Q: What is the target, and where does the binder sit?

A: It is a DUF1289 domain-containing protein from Pseudomonadota. The site is mostly helical, a nonpolar surface bordered by polar and charged side chains.

Q: Here is the target: MTKKPDCTSAMQSLITEVRSDFPFNVPEANICGISCVGCPKKLLEIVDTELCDWESKLNNDVVPKLGEISQLGKLCKNVRRGLKRNGLVE

And here is the starting minibinder, of 92 residues: SPLRYIFGFGFLVRHFADEDTVALYERGADEIGDFPSDDPDVIIEIVRRAAKRGIEVTEEQVRAIVELAAEAGLRRDLARLRRELLAIARAQ

Folding the sequences together gives this model.
Amino acid sequence: MTKKPDCTSAMQSLITEVRSDFPFNVPEANICGISCVGCPKKLLEIVDTELCDWESKLNNDVVPKLGEISQLGKLCKNVRRGLKRNGLVE
Amino acid sequence: SPLRYIFGFGFLVRHFADEDTVALYERGADEIGDFPSDDPDVIIEIVRRAAKRGIEVTEEQVRAIVELAAEAGLRRDLARLRRELLAIARAQ
């Protein structure tokens, strides 16, 4: 069977995976260090804002386009690289 | 590794492609690791590795991969992606 999942479900899955992988629950004191590269607090705020925006859109029955899923994924990947430089993810 | 699929074309394959295409892609992506997933050269290498490991790569699967890349808005050379992937399938 080749039933294609809808874009709403895929975006929800992406959001869930990002919230599971990213250190949103780490206390601010443990996020910011002396030697910040790209300011990890701001990087987490950027991603959290985008995730909240999409959660709101999904709750209002906005159907994401496949390209928008790809764009969110690219943003998350770029932010994750900054978090990795600061030792906050593997 | 799950991380290679969170953020890119592998994520799209996992969620939008049929089971045979997912299996092909996962076998080709084994040991490649985390890298930009919207790069046509990476997609080509993944499929090439699957073929080298003896996984059948059909023209139907190639068309499915190229169609998904186009729908995802990949801005790299889709014509080259199609030609290289078809060449892999036809070389079997």

How are candidates judged?

A: Each is compared with the working design, the best so far. All structures and binding outcomes are predictions from a modeled interface, not measurements.

Q: What does Ala72→Leu do in the binder's fourth helix?

A: Predicted affinity falls. Alanine grazes target Leu66 and Ser70, while leucine only brushes Ser70, so the added bulk seems to buy no useful packing.

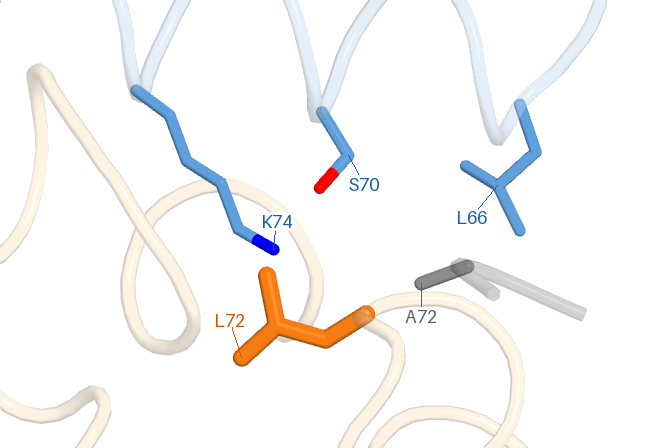
Ala72→Leu near target Leu66 and Ser70, with the old side chain gray, the new one orange and target residues blue. Dashes in these pictures mark polar contacts in a single prediction; only those that persist from model to model count as bonds in the text.

Q: And Phe7→Leu, in the binder's opening loop?

A: Predicted binding is about the same, so phenylalanine stays. Leucine keeps target Cys76 and Lys77 but loses Val18, Phe22 and Arg80. New packing by binder Phe11 and Leu12 may compensate.

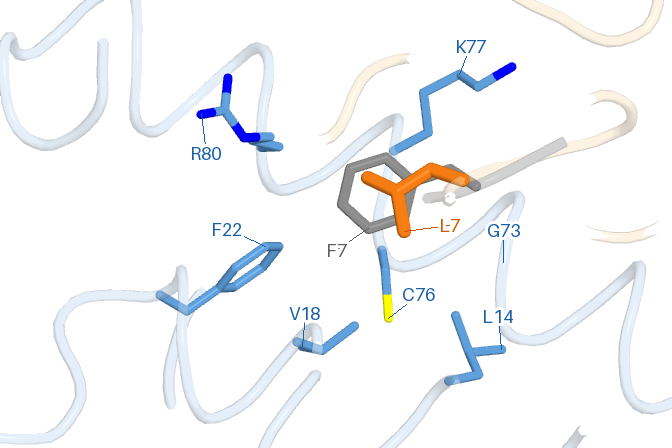
Phe7→Leu among target Val18, Phe22, Cys76, Lys77 and Arg80.

Q: What about Phe11→Leu with Arg14→Tyr, in the first helix?

A: This candidate is a far poorer predicted binder, with no reliable placement on the target. Phe11 ordinarily rests against target Ala10, Leu14 and Ile69, and Arg14 forms a salt bridge with target Glu17. Losing either the ring or the charge could be responsible.

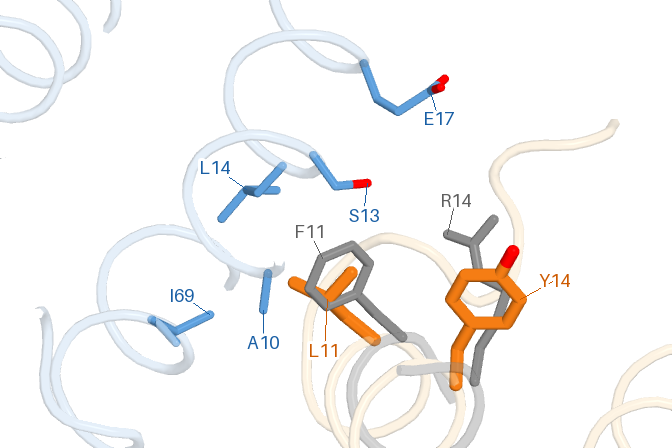
Phe11→Leu and Arg14→Tyr beside target Ala10, Leu14, Glu17 and Ile69.

Q: How about Phe16→Tyr in that helix, with Pro36→Lys in a loop?

A: Predicted affinity falls sharply, and the binder's position becomes uncertain. Phe16 lies against target Cys7, Ala10, Leu66 and Ile69, where a hydroxyl may fit poorly. Pro36 skims target Lys77, which could repel another lysine. The two effects cannot be separated here.

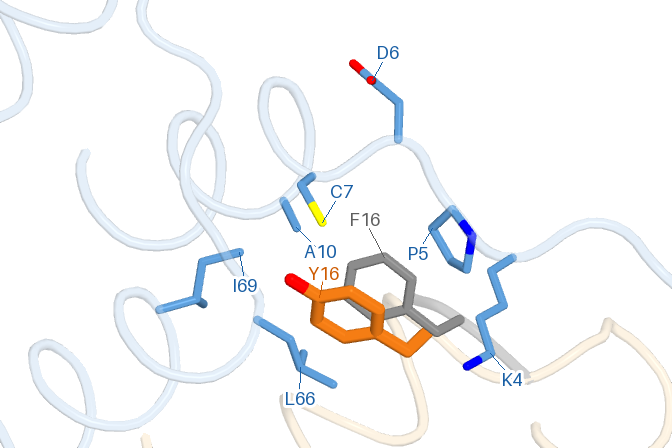
Phe16→Tyr near target Cys7, Ala10, Leu66 and Ile69.

Q: What follows from the loop replacements Phe7→Tyr and Phe35→Asn?

A: Predicted binding is stronger, and both enter the working design. Tyr7 keeps most of the old ring's contacts, adds target Leu14, Glu17 and Gly73, and hydrogen bonds to Asp21. Asn35 lightly touches target Lys77 and Arg80, whereas Phe35 has no consistent partner. Binder Asp38 also gains a salt bridge with target Lys77. Tyrosine plausibly suits a nonpolar patch with an acidic rim, but neither replacement can take sole credit.

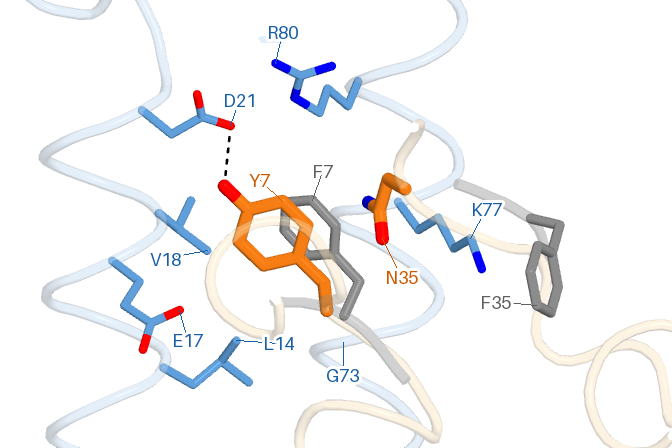
Phe7→Tyr and Phe35→Asn with target Glu17, Asp21, Lys77 and Arg80.

Q: And Leu12→His, in the first helix?

A: Predicted affinity rises, so His12 is carried forward. It preserves leucine's contact with target Leu66 and adds packing and a hydrogen bond to Ser70. A polar ring appears to suit this boundary between oily and polar surface. Elsewhere, binder Ser1 and His15 gain hydrogen bonds to target Glu17 and Ser13, respectively.

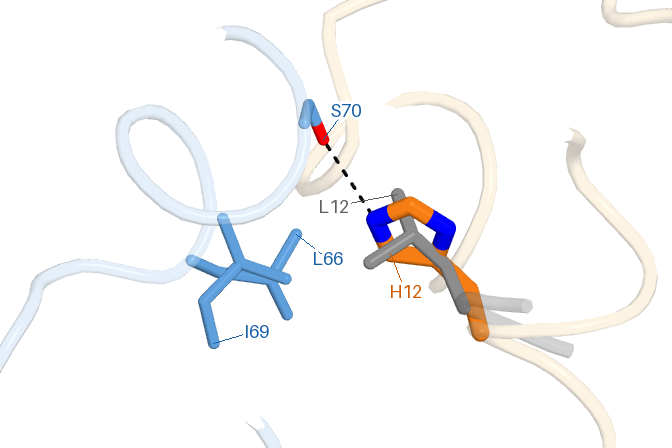
Leu12→His beside target Leu66, Ile69 and Ser70.

Q: What does Phe16→Asp do?

A: Predicted binding is much weaker, and no dependable complex emerges. The ring now meets target Lys4, Cys7, Ala10 and Leu66. A short, charged aspartate probably cannot cover that largely nonpolar surface.

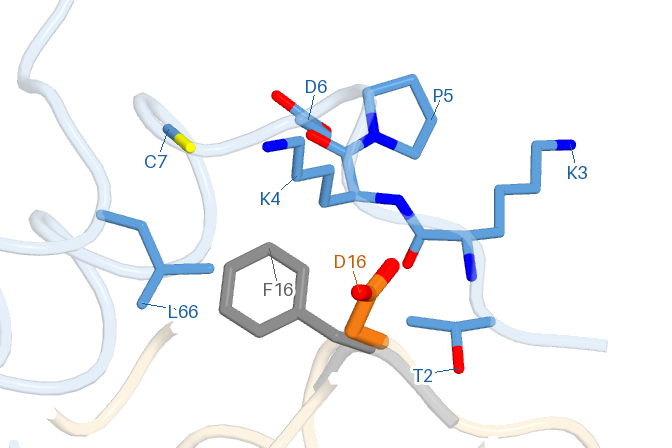
Phe16→Asp, with the variant laid onto the earlier design's pose, near target Lys4, Cys7 and Leu66.

Q: How does Phe11→Trp fare with Ala64→Ile, in the fourth helix?

A: The pair makes a far poorer predicted binder, without a trustworthy pose. Tryptophan may be too large for phenylalanine's place among target Ala10, Leu14 and Ile69. Binder Ala64 has no regular target contact, though isoleucine there could disturb the binder's own fold.

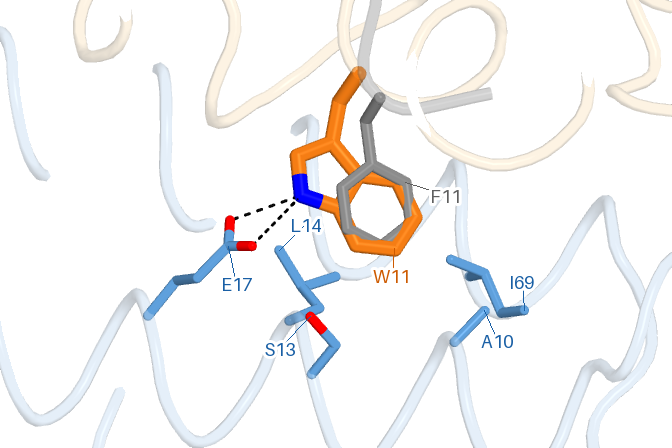
Phe11→Trp among target Ala10, Leu14 and Ile69.

Q: What about Leu3→Tyr, in the opening loop?

A: Predicted affinity falls steeply. Either side chain rests on target Arg80. Binder Ser1 loses its hydrogen bond to target Glu17, and binder Ile6 gains contact with target Asp21, but these shifts hardly explain so large a drop.

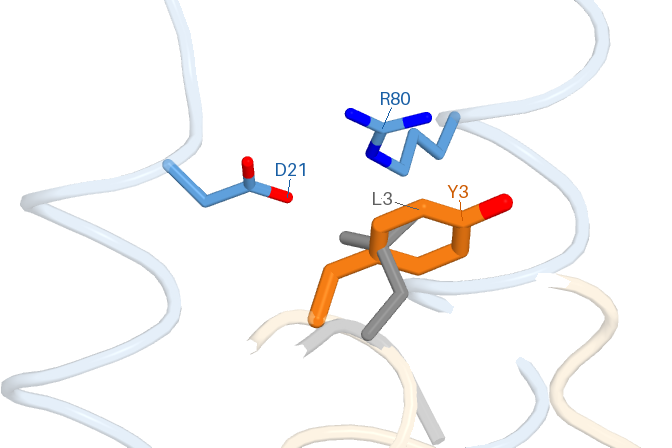
Leu3→Tyr near target Asp21 and Arg80.

Q: And His12→Leu with Glu71→Arg, in the first and fourth helices?

A: Predicted binding is weaker. Leu12 touches target Leu66, Ile69 and Ser70 but cannot make histidine's hydrogen bond, while binder position 71 stays against target Leu66. Undoing the earlier gain at position 12 is a likely cause, although arginine may contribute.

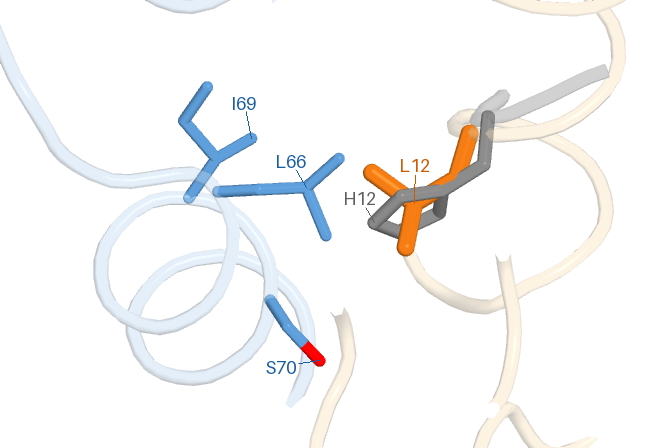
His12→Leu beside target Leu66, Ile69 and Ser70.

Q: What does Glu71→Gln do alone?

A: Predicted affinity is essentially unchanged, and Glu71 stays. Both side chains lean on target Leu66, suggesting that this contact does not need a negative charge.

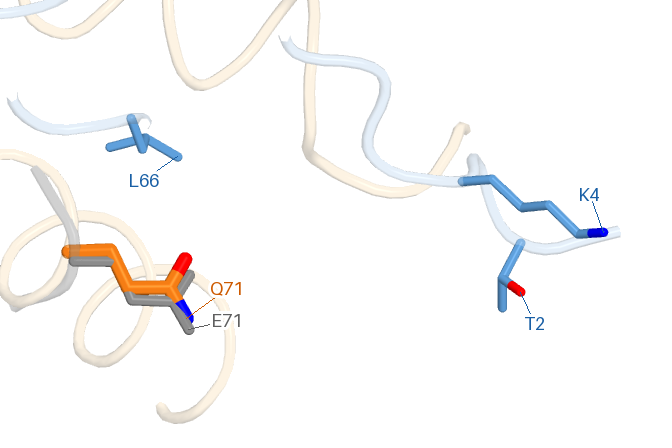
Glu71→Gln near target Thr2, Lys4 and Leu66.

Q: How about Tyr7→Phe together with His12→Leu?

A: That candidate is a poorer predicted binder. Both positions still pack against the target, but their hydrogen bonds to its Asp21 and Ser70 disappear. This fits a role for those polar groups, without isolating the tyrosine's share.

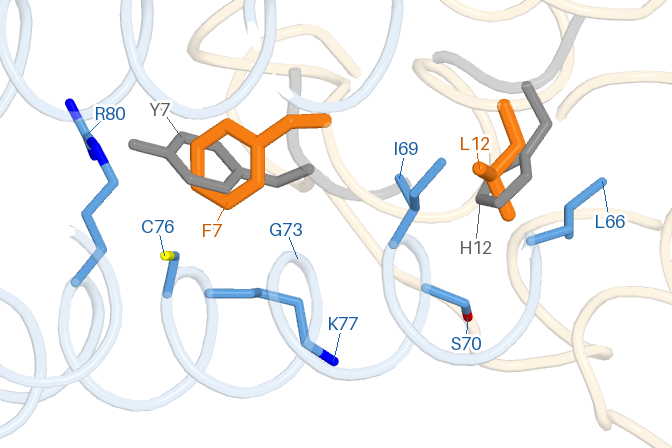
Tyr7→Phe and His12→Leu with target Leu66, Ser70, Cys76 and Lys77.

Q: What happens with Ile6→Pro, in the opening loop?

A: Predicted binding becomes far weaker. Proline keeps the contact with target Glu17, and binder Arg14 gains a salt bridge there, but binder Ser1 and His15 lose their hydrogen bonds and Leu3 leaves target Arg80. Proline's constrained backbone may reshape the loop.

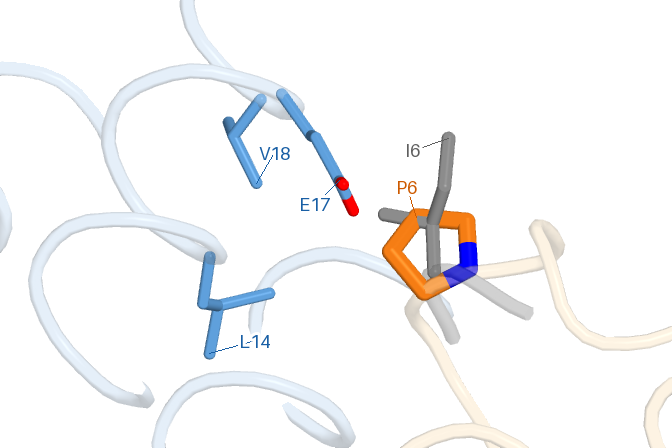
Ile6→Pro near target Leu14, Glu17 and Val18.

Q: And Pro36→His?

A: Predicted affinity falls a long way, and the binder has no convincing placement. Proline sits against target Lys77, and its rigidity may hold the loop in a shape that histidine does not maintain.

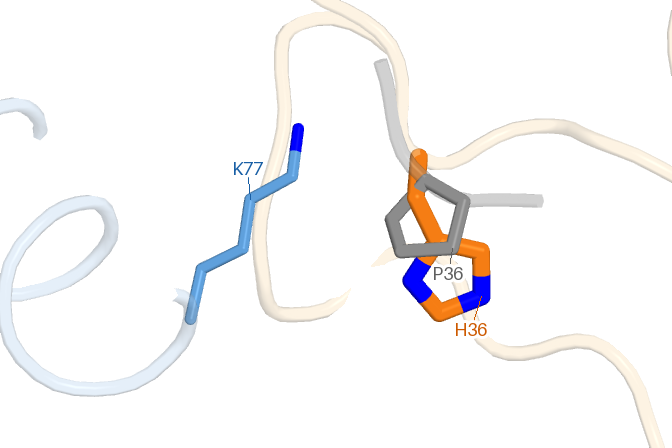
Pro36→His beside target Lys77.

Q: What about Ile6→Asn with Ala72→Thr?

A: This is a better predicted binder and becomes the working design. Position 6 trades target Glu17 for Lys77, and binder Tyr5 settles against target Asp21 and Arg80, although binder Ser1 and Leu3 lose contacts. Thr72 retains alanine's backbone hydrogen bond to target Ser70 and adds packing there. A small polar side chain may fit where leucine does not, but the gain belongs to the pair.

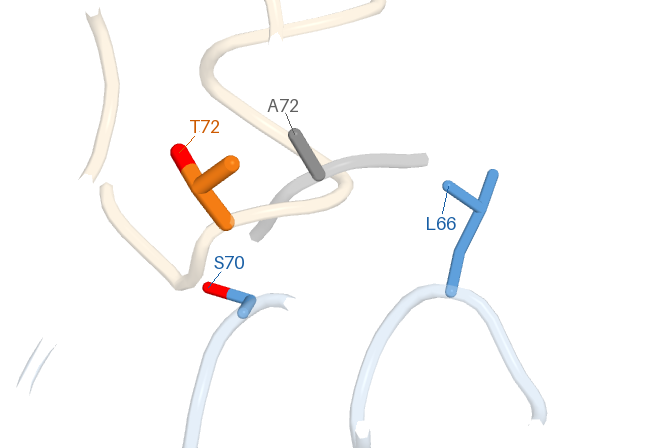
Ala72→Thr near target Leu66 and Ser70.

Q: How does Phe16→Tyr fare by itself?

A: Predicted binding is much weaker. Tyrosine keeps target Ala10 and Leu66 and also reaches Lys4 and Pro5, while binder Thr72 loses its packing against target Ser70. The contacts offer no clear explanation, though partly burying a hydroxyl could be costly.

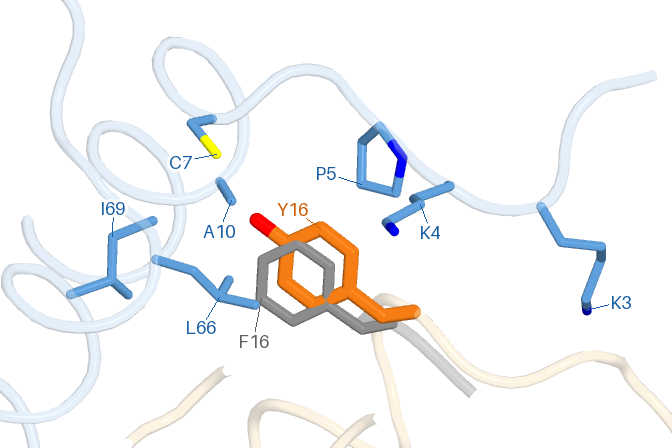
Phe16→Tyr among target Lys4, Pro5, Ala10 and Leu66.

Q: And Pro36→Glu?

A: Predicted affinity falls sharply. The backbone hydrogen bond to target Lys77 survives, but no salt bridge joins it. Binder Tyr5 and Tyr7 lose packing against target Asp21, and binder Asn6 parts from Lys77. As with histidine, losing proline's shape may be the problem.

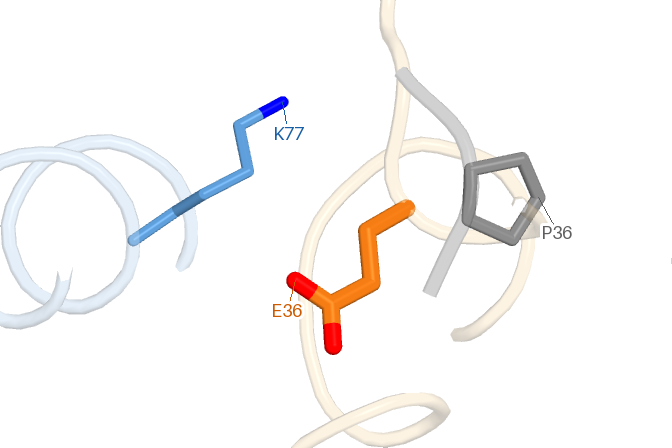
Pro36→Glu beside target Lys77, with the old binder laid onto the new pose.

Q: Which design is best overall?

A: The one carrying Ile6→Asn, Phe7→Tyr, Leu12→His, Phe35→Asn and Ala72→Thr, a far better predicted binder than the start, with a confidently modeled interface.

Its sequence is: SPLRYNYGFGFHVRHFADEDTVALYERGADEIGDNPSDDPDVIIEIVRRAAKRGIEVTEEQVRAIVELAAETGLRRDLARLRRELLAIARAQ

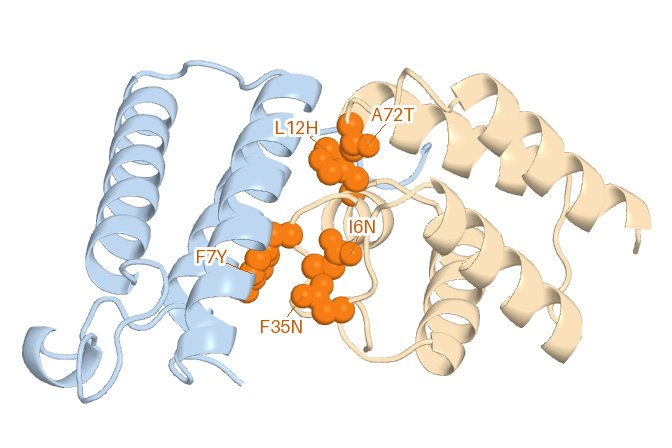
The final complex, with the target pale blue, the binder pale orange and side chains that differ from the start as orange spheres.

Q: What does this target want from a binder?

A: The predictions favor aromatic packing with polar groups at its edges. Binder Phe11 covers target Ala10, Leu14 and Ile69, and binder Phe16 covers target Ala10 and Leu66. The case for phenylalanine is firmer at 16, since position 11 changes only in pairs. At position 7 they favor tyrosine, at least alongside Asn35, to pack around target Val18, Phe22 and Cys76 and hydrogen bond to Asp21. Histidine is preferred to leucine at 12, beside target Leu66 and Ser70.

Around that core, binder Arg14 and His15 engage target Glu17, and a compact Thr72 meets target Ser70. Binder Asn6, Asn35, Pro36 and Asp38 gather around target Lys77, while position 71 accepts glutamate or glutamine.

The predictions argue against aspartate or tyrosine at 16, tyrosine at 3, leucine at 72, introducing proline at 6 and removing it at 36.